# Side-chain changes in a minibinder against a bacterial TM2 domain-containing protein

Target sequence: MSKVLKYLPELEGDEQVFVAQMIKQMSEDQALQFANLYRARRRDPMTILLMNLLGFVAIAGVHRFYLGQVGMGLLYLFTGGFCLVGTVIDCFRYETLTFDYNANKAQECARIVMETMPSQASPSDH

Starting binder sequence: SPEMSREIEKAALRIFAPLLEETLSLLSALKEKVRGKKHHNPFGREKKGQALAVIDAAERMLTGQYEEVMARLAQ

A model of the two together, with the target as the first chain:
Amino acid sequence: MSKVLKYLPELEGDEQVFVAQMIKQMSEDQALQFANLYRARRRDPMTILLMNLLGFVAIAGVHRFYLGQVGMGLLYLFTGGFCLVGTVIDCFRYETLTFDYNANKAQECARIVMETMPSQASPSDH
Amino acid sequence: SPEMSREIEKAALRIFAPLLEETLSLLSALKEKVRGKKHHNPFGREKKGQALAVIDAAERMLTGQYEEVMARLAQ
């Protein structure tokens, strides 16, 4: 609890809990080095969601353009409807996808800290 | 034939209308999910505001498309 709040106060939710458990047995120096490495490599979930939403708006804008073309516009309206639904569903997954990416990066950063600062090696080496 | 083309258009619009309704329902659910997220980081709070604004714009755009579809079906 205290180390993640001290060195990585920007972390929230499941990411915060996961990283807190990972650095629990690290020394202060190891936790600081981990924080510097991880902060540079993690991705912000809200930034990922924003990028996905901007893609969605682009798709929706194209379909609005095609509404004025009877034959071709009808085809694009039909196919675009399925794309719009699918794209919004993908936006709900942004938290899971970002967490999986960040968890992988946290594990890599922890391994680097253990290899470069072995006198403070994690006791969770199984 | 113009009559057959008009009937094909109406058939396509009848399929498209419920997809728009579903998309709008999903966007509303997504907006509430995003609105409920709390951020301690000013960067995260700014991005949350931007995401909510984009969702609002998307809802307005799709509502306009839905109204146009329903108007064409009423012809």
């Amino acid at each position: 609890m205290s180390k993640v709040l001290k060195y990585l106060p920007e972390l929230e939710g499941d990411e915060q809990v996961f990283v807190a458990q990972m650095i629990k047995q690290m020394s202060e120096d190891q936790a600081l080095q981990f924080a510097n490495l991880y902060r540079a490599r993690r991705r912000d979930p809200m930034t990922i969601l924003l990028m996905n939403l901007l893609g969605f708006v682009a798709i929706a804008g194209v379909h609005r353009f095609y509404l004025g073309q009877v034959g071709m516009g009808l085809l694009y309206l039909f196919t675009g409807g399925f794309c719009l639904v699918g794209t919004v569903i993908d936006c709900f997954r942004y938290e899971t996808l970002t967490f999986d990416y960040n968890a992988n990066k946290a594990q890599e950063c922890a391994r680097i800290v253990m290899e470069t600062m072995p006198s403070q090696a994690s006791p969770s080496d199984h | 034939s113009p009559e057959m083309s008009r009937e094909i258009e109406k058939a396509a619009l009848r399929i498209f209308a419920p997809l728009l309704e579903e998309t709008l329902s999903l966007l509303s659910a997504l907006k509430e999910k995003v609105r409920g997220k709390k951020h301690h980081n000013p960067f995260g709070r700014e991005k949350k505001g931007q995401a909510l604004a984009v969702i609002d714009a998307a809802e307005r755009m799709l509502t306009g498309q839905y109204e146009e579809v329903m108007a064409r079906l009423a012809q």

The target was a bacterial TM2 domain-containing protein, and the site was a largely hydrophobic helical surface with polar and charged borders. The 75-residue binder lay across it as two helices joined by a loop. Helix 1 ran over target G81, V85, V88 and F92, while helix 2 covered target M46, L53, A60 and L67. Both helices touched target F56, and the loop reached target E12 and E95.

All structures here were modelled, and the effects on binding are estimates that have not been tested experimentally. Each step made one change to the running best and was judged against it.

## 1. Q to M at position 65

Changing Q to M at position 65 improved predicted binding. On helix 2, the glutamine had hydrogen-bonded to the backbone of target A60 and rested against R64 and L67. Methionine gave up that bond and lay against target H63 and R64, suggesting that flexible, nonpolar packing was worth more here than the polar contact. M65 was carried forward.

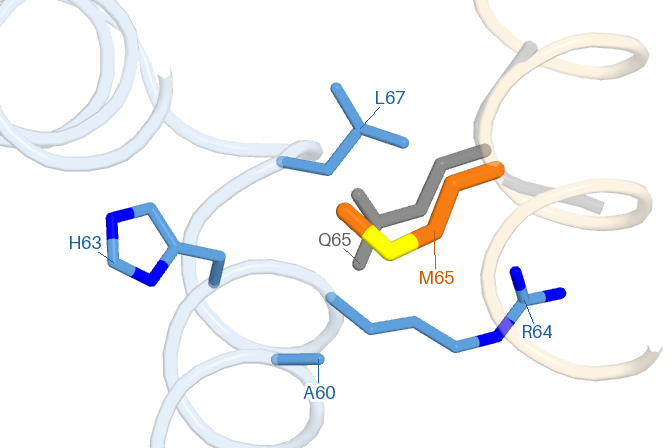
Q (gray) to M (orange) at binder position 65, with target A60, H63, R64 and L67 in blue. Here and below, any dashes link polar atoms that lie close in one sampled model; the text follows the consensus of the predictions, so the two can differ.

## 2. A to M at position 58

With A changed to M at position 58, the modelled interface deteriorated sharply. The alanine, on helix 2, had sat against target F56, and the variant could not be placed reliably on the target. A methyl group probably allowed a close approach that the longer methionine obstructed. A58 stayed.

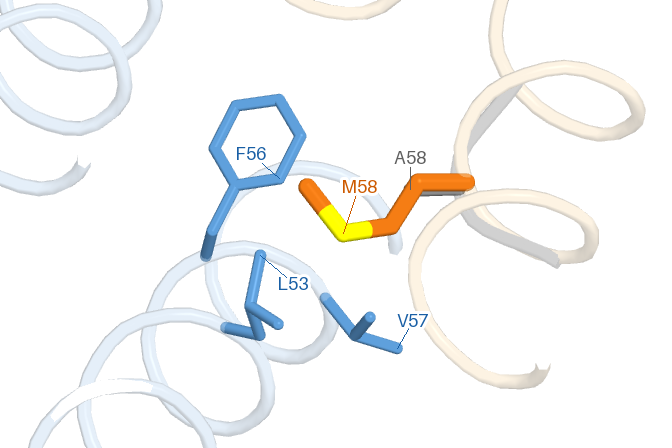
A to M at binder position 58, with target L53, F56 and V57.

## 3. F to Y at position 16

Predicted binding improved when F became Y at position 16. The ring on helix 1 still lay against target L77 and G81, and the added hydroxyl formed a hydrogen bond to target H63. Binder R72 also gained one to the backbone of target Q69. Tyrosine apparently reached a polar partner without sacrificing aromatic packing, and it joined the running best.

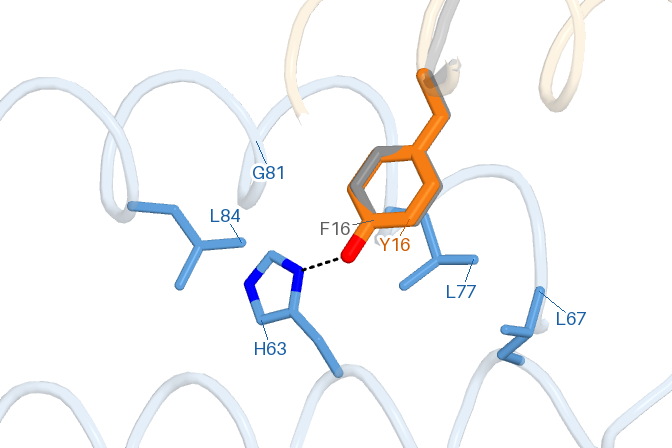
F to Y at binder position 16, with target H63, L77 and G81.

## 4. L to Q at position 26

The change from L to Q at position 26 greatly reduced predicted binding. This helix 1 leucine had nestled among target V88, I89 and F92. Glutamine no longer touched I89, and the bond from binder R72 to target Q69 disappeared. Burying an amide among side chains that cannot hydrogen-bond to it was probably costly. L26 was retained.

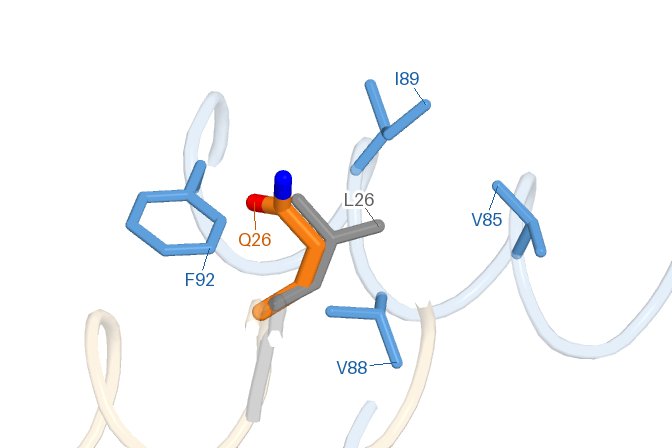
L to Q at binder position 26, with target V88, I89 and F92.

## 5. L to F at position 20

Going from L to F at position 20 made the modelled interface deteriorate markedly. Both residues only grazed target L84 from helix 1. Elsewhere, binder Y16 gained hydrogen bonds to the backbone of target L77 and F78, while binder E68 and V69 lost target L67, and binder F43 lost target D44. The bulkier ring may have shifted how the helices sat, although its own contacts did not explain the result. L20 remained.

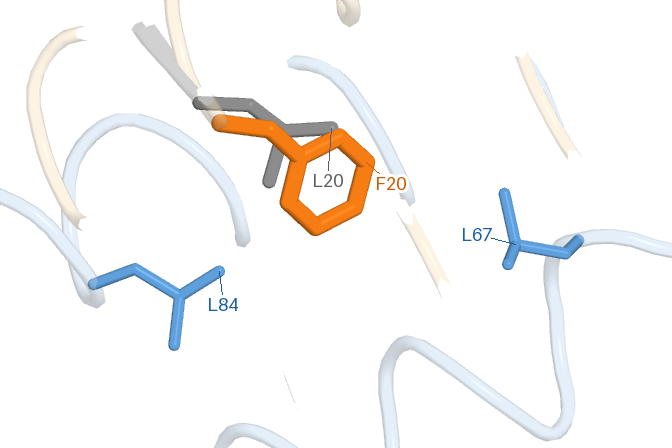
L to F at binder position 20, with target L67 and L84.

## 6. S to H at position 5

Predicted binding was essentially unchanged by S to H at position 5. Near the start of helix 1, neither residue made a lasting contact with the target, so there was presumably little to gain or lose. The running best kept S5.

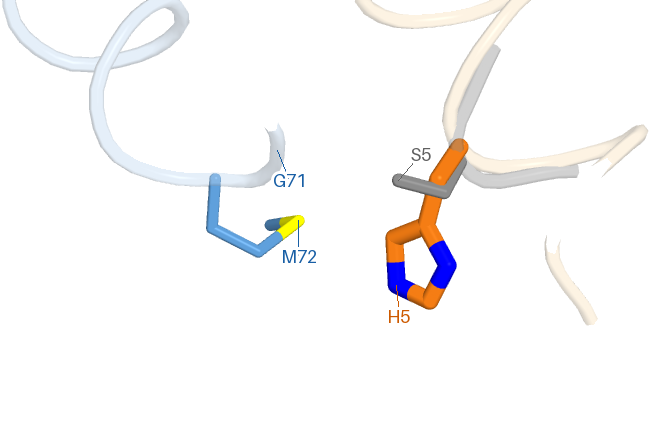
S to H at binder position 5, with target G71 and M72.

## 7. E to P at position 9

Changing E to P at position 9 reduced predicted binding. Glutamate had leaned on target L74, whereas proline met target V70 and binder I8 took over the L74 contact. Binder R72 also lost its bond to target Q69. Proline lacks the backbone NH used in helical hydrogen bonding, so it may have distorted helix 1. The change was dropped.

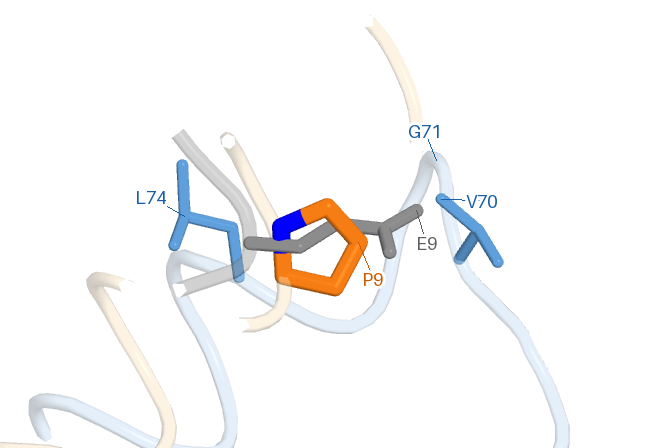
E to P at binder position 9, with target V70, G71 and L74.

## 8. E to I at position 22

After E to I at position 22, predicted binding stayed about level. Either side chain reached target V85 from helix 1, although binder K37 lost its packing against target E95 in the variant. The nonpolar stem of glutamate may already have supplied what V85 needed. E22 was kept.

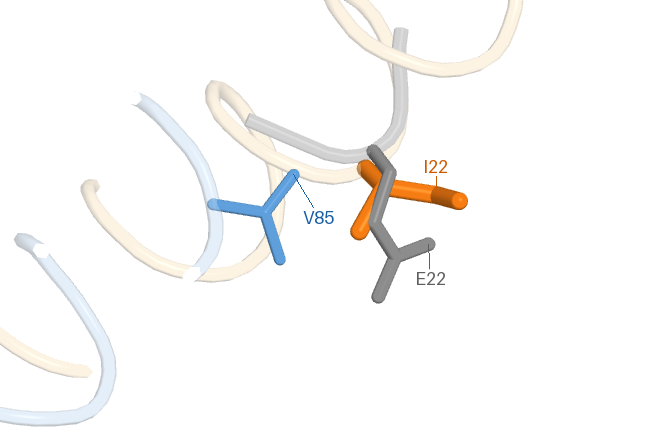
E to I at binder position 22, with target V85.

## 9. K to R at position 37

Exchanging K for R at position 37 left predicted binding much the same. In the loop, arginine preserved the salt bridge to target E95 without lysine's accompanying packing, and binder A51 picked up target L50. Either positive side chain seemed adequate, and K37 stayed.

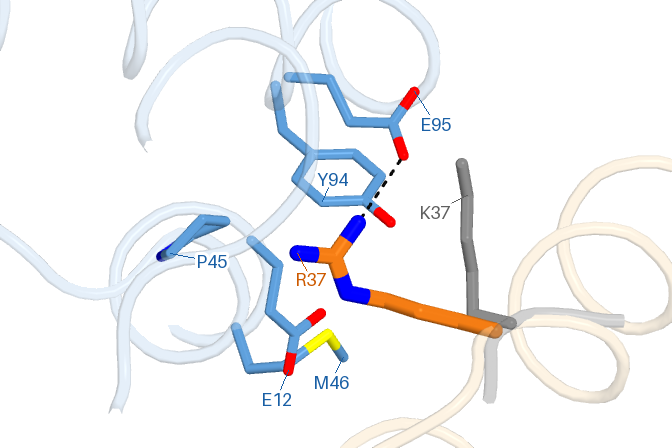
K to R at binder position 37, with target E12, M46, Y94 and E95.

## 10. I to V at position 15

Shortening I to V at position 15 made no clear difference to predicted binding. Isoleucine on helix 1 had touched target F78, while valine found no consistent partner, and binder F43 lost contact with target D44. The F78 contact therefore appeared to contribute little. I15 remained.

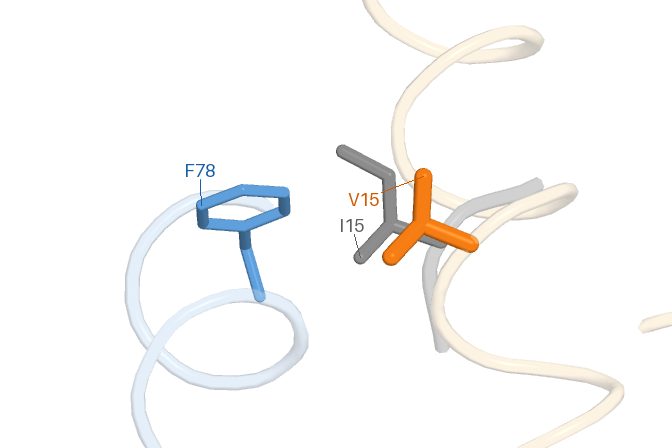
I to V at binder position 15, with target F78.

## 11. Y to A at position 16

The modelled interface deteriorated severely with Y to A at position 16. Tyrosine had bonded to target H63 and covered L77 and G81, but with alanine the binder had no dependable placement. Since phenylalanine had also supported an interface, losing the ring probably mattered more than losing the hydroxyl. Y16 was retained.

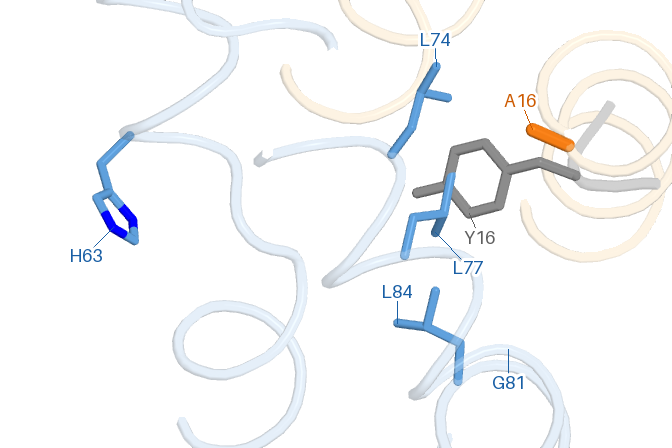
Y to A at binder position 16, with target H63, L77, G81 and L84.

## 12. G to T at position 44

Changing G to T at position 44 greatly improved predicted binding. Glycine, early in helix 2, had made no persistent target contact. Threonine hydrogen-bonded to target D44 and fitted against both D44 and M46. Binder V34 also gained target M46 and binder A51 gained target L49, though binder K37 lost packing against E95 and binder N41 lost a bond to E12.

A hydroxyl and a methyl group plausibly suited this junction of acidic and nonpolar surface, and replacing glycine may also have steadied the helix. T44 was carried forward.

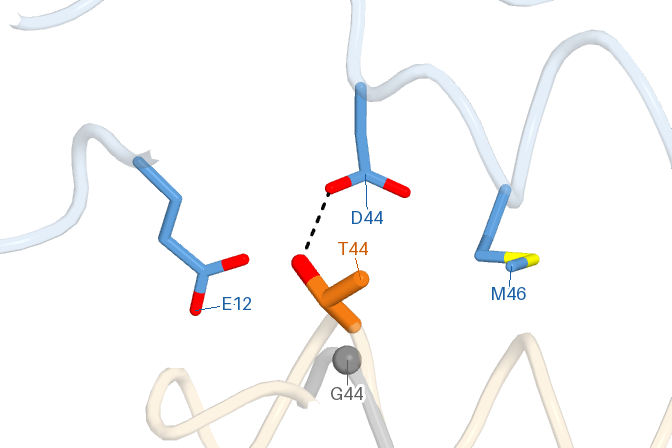
G to T at binder position 44, with target E12, D44 and M46.

## 13. V to H at position 34

Predicted binding was strongly reduced by V to H at position 34. Late in helix 1, valine had contacted target M46 and L49. Histidine kept both and added packing and a hydrogen bond with target Y94, while binder H39 lost M46. The new bond probably could not repay the cost of putting a larger, polar ring in a hydrophobic spot. V34 stayed.

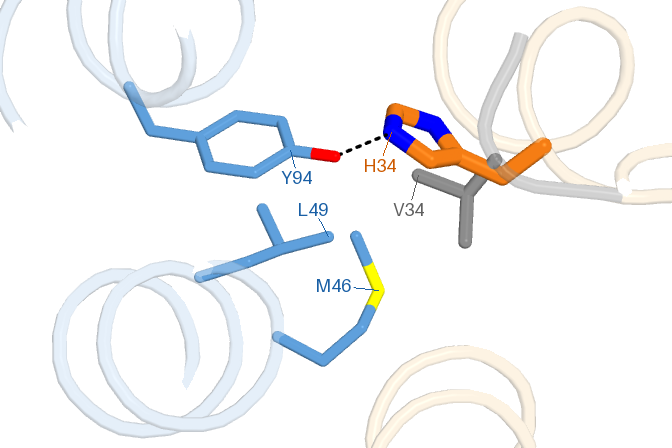
V to H at binder position 34, with target M46, L49 and Y94.

## 14. A to L at position 12

Enlarging A to L at position 12 left predicted binding roughly unchanged. Alanine on helix 1 had only brushed target L74, whereas leucine settled against L74 and F78. The contacts did not explain why this extra hydrophobic packing brought no benefit. The running best kept A12.

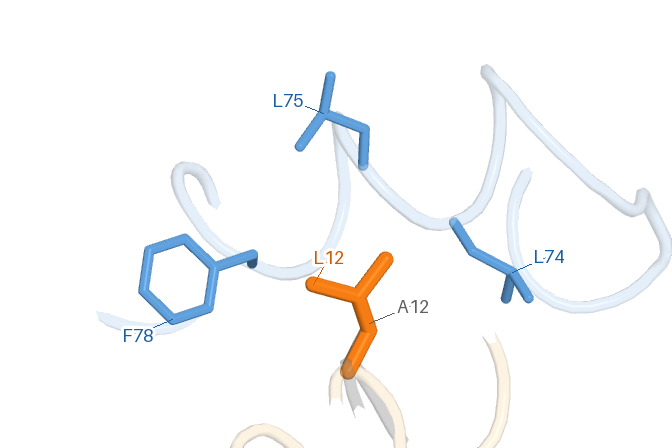
A to L at binder position 12, with target L74, L75 and F78.

## 15. K to E at position 47

When K became E at position 47, the modelled interface deteriorated drastically. Lysine on helix 2 had lain along target M46, and the variant yielded no trustworthy arrangement of the complex. The new negative charge may have been repelled by nearby target D44, though there were no reliable contacts to confirm this. K47 remained.

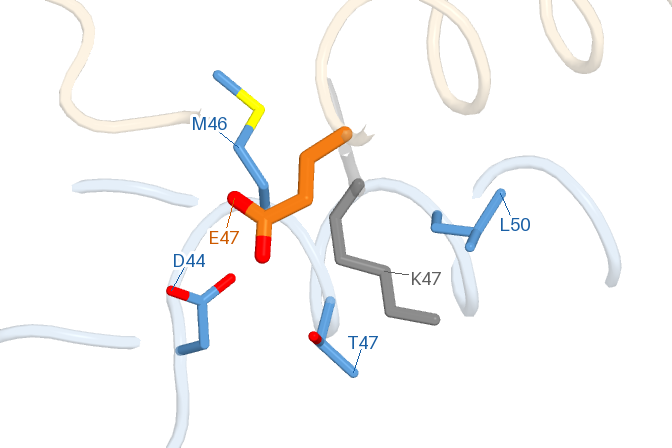
K to E at binder position 47, with the variant laid onto the earlier design's pose beside target D44, M46, T47 and L50.

## 16. T to H at position 44

The change from T to H at position 44 reduced predicted binding by a wide margin. Histidine hydrogen-bonded to target E12 and D44, but its packing moved from D44 and M46 to E12. Binder V34 and K48 also lost target M46, and binder H40 lost packing against E12. Threonine's advantage thus seemed to depend on a compact fit beside M46, beyond hydrogen bonding alone. T44 was kept.

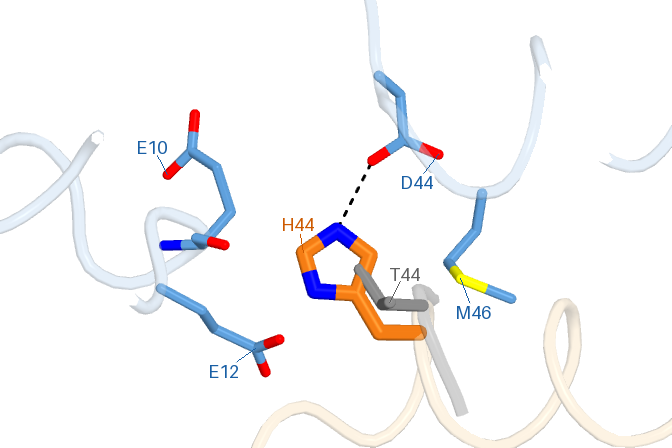
T to H at binder position 44, with target E10, E12, D44 and M46.

## 17. K to G at position 47

Predicted binding held about steady with K to G at position 47. Glycine only skimmed target M46, lysine's former partner, and L50. Binder T44 lost target M46 and binder V54 lost target L54, while binder K37 and A51 gained packing against target E95 and L50, respectively. Lysine therefore looked dispensable, suggesting that glutamate's effect had come from adding a negative charge. The change was not adopted.

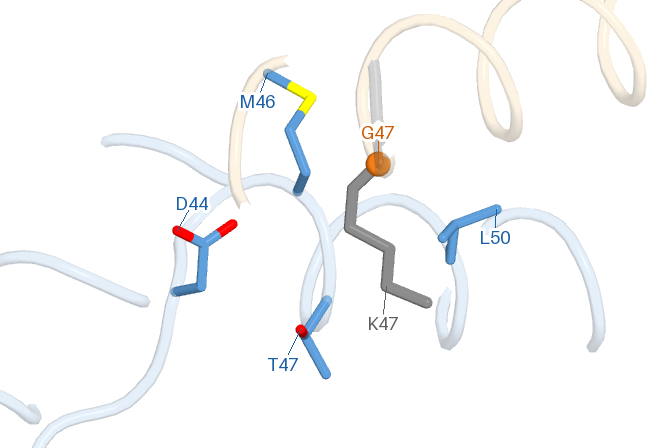
K to G at binder position 47, with target D44, M46, T47 and L50.

## The final design and what the target favors

The overall best combined Q to M at position 65, F to Y at position 16 and G to T at position 44. Its predicted binding was greatly improved over the start, and its interface was modelled with confidence.

Final binder sequence: SPEMSREIEKAALRIYAPLLEETLSLLSALKEKVRGKKHHNPFTREKKGQALAVIDAAERMLTGMYEEVMARLAQ

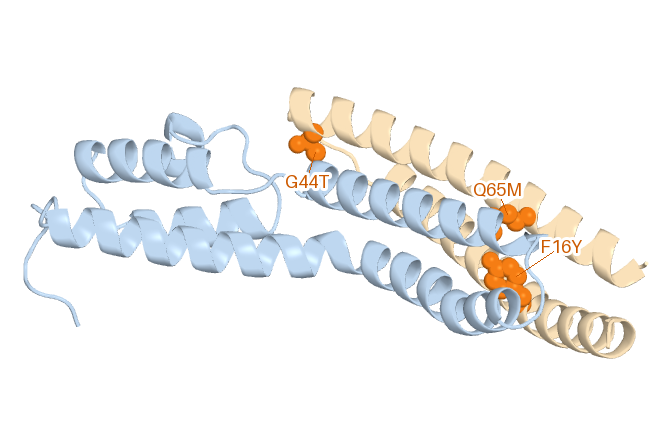
The final complex, with the target in pale blue, the binder in pale orange and the side chains that differ from the start as orange spheres.

The predictions favored a closely fitted hydrophobic face on the binder: L26 against target V88, I89 and F92, a compact V34 beside target M46 and L49, a small A58 against target F56, and a flexible M65 along target H63 and R64. Binder T23, L27, L30, V54, I55 and L62 filled out this face but were never varied. Position 16 called for an aromatic ring, preferably tyrosine, although its bond to target H63 did not persist in the final model. At the acidic borders, threonine did best at binder position 44, touching both target D44 and M46, and either lysine or arginine at position 37 paired with target E95.

The models argued against extra bulk at binder positions 20 and 58, glutamine at 26, histidine at 34 or 44, proline at 9 and a negative charge at 47. Added contacts alone did not ensure better predicted binding, which improved where a side chain appeared to match both the space and the chemistry available.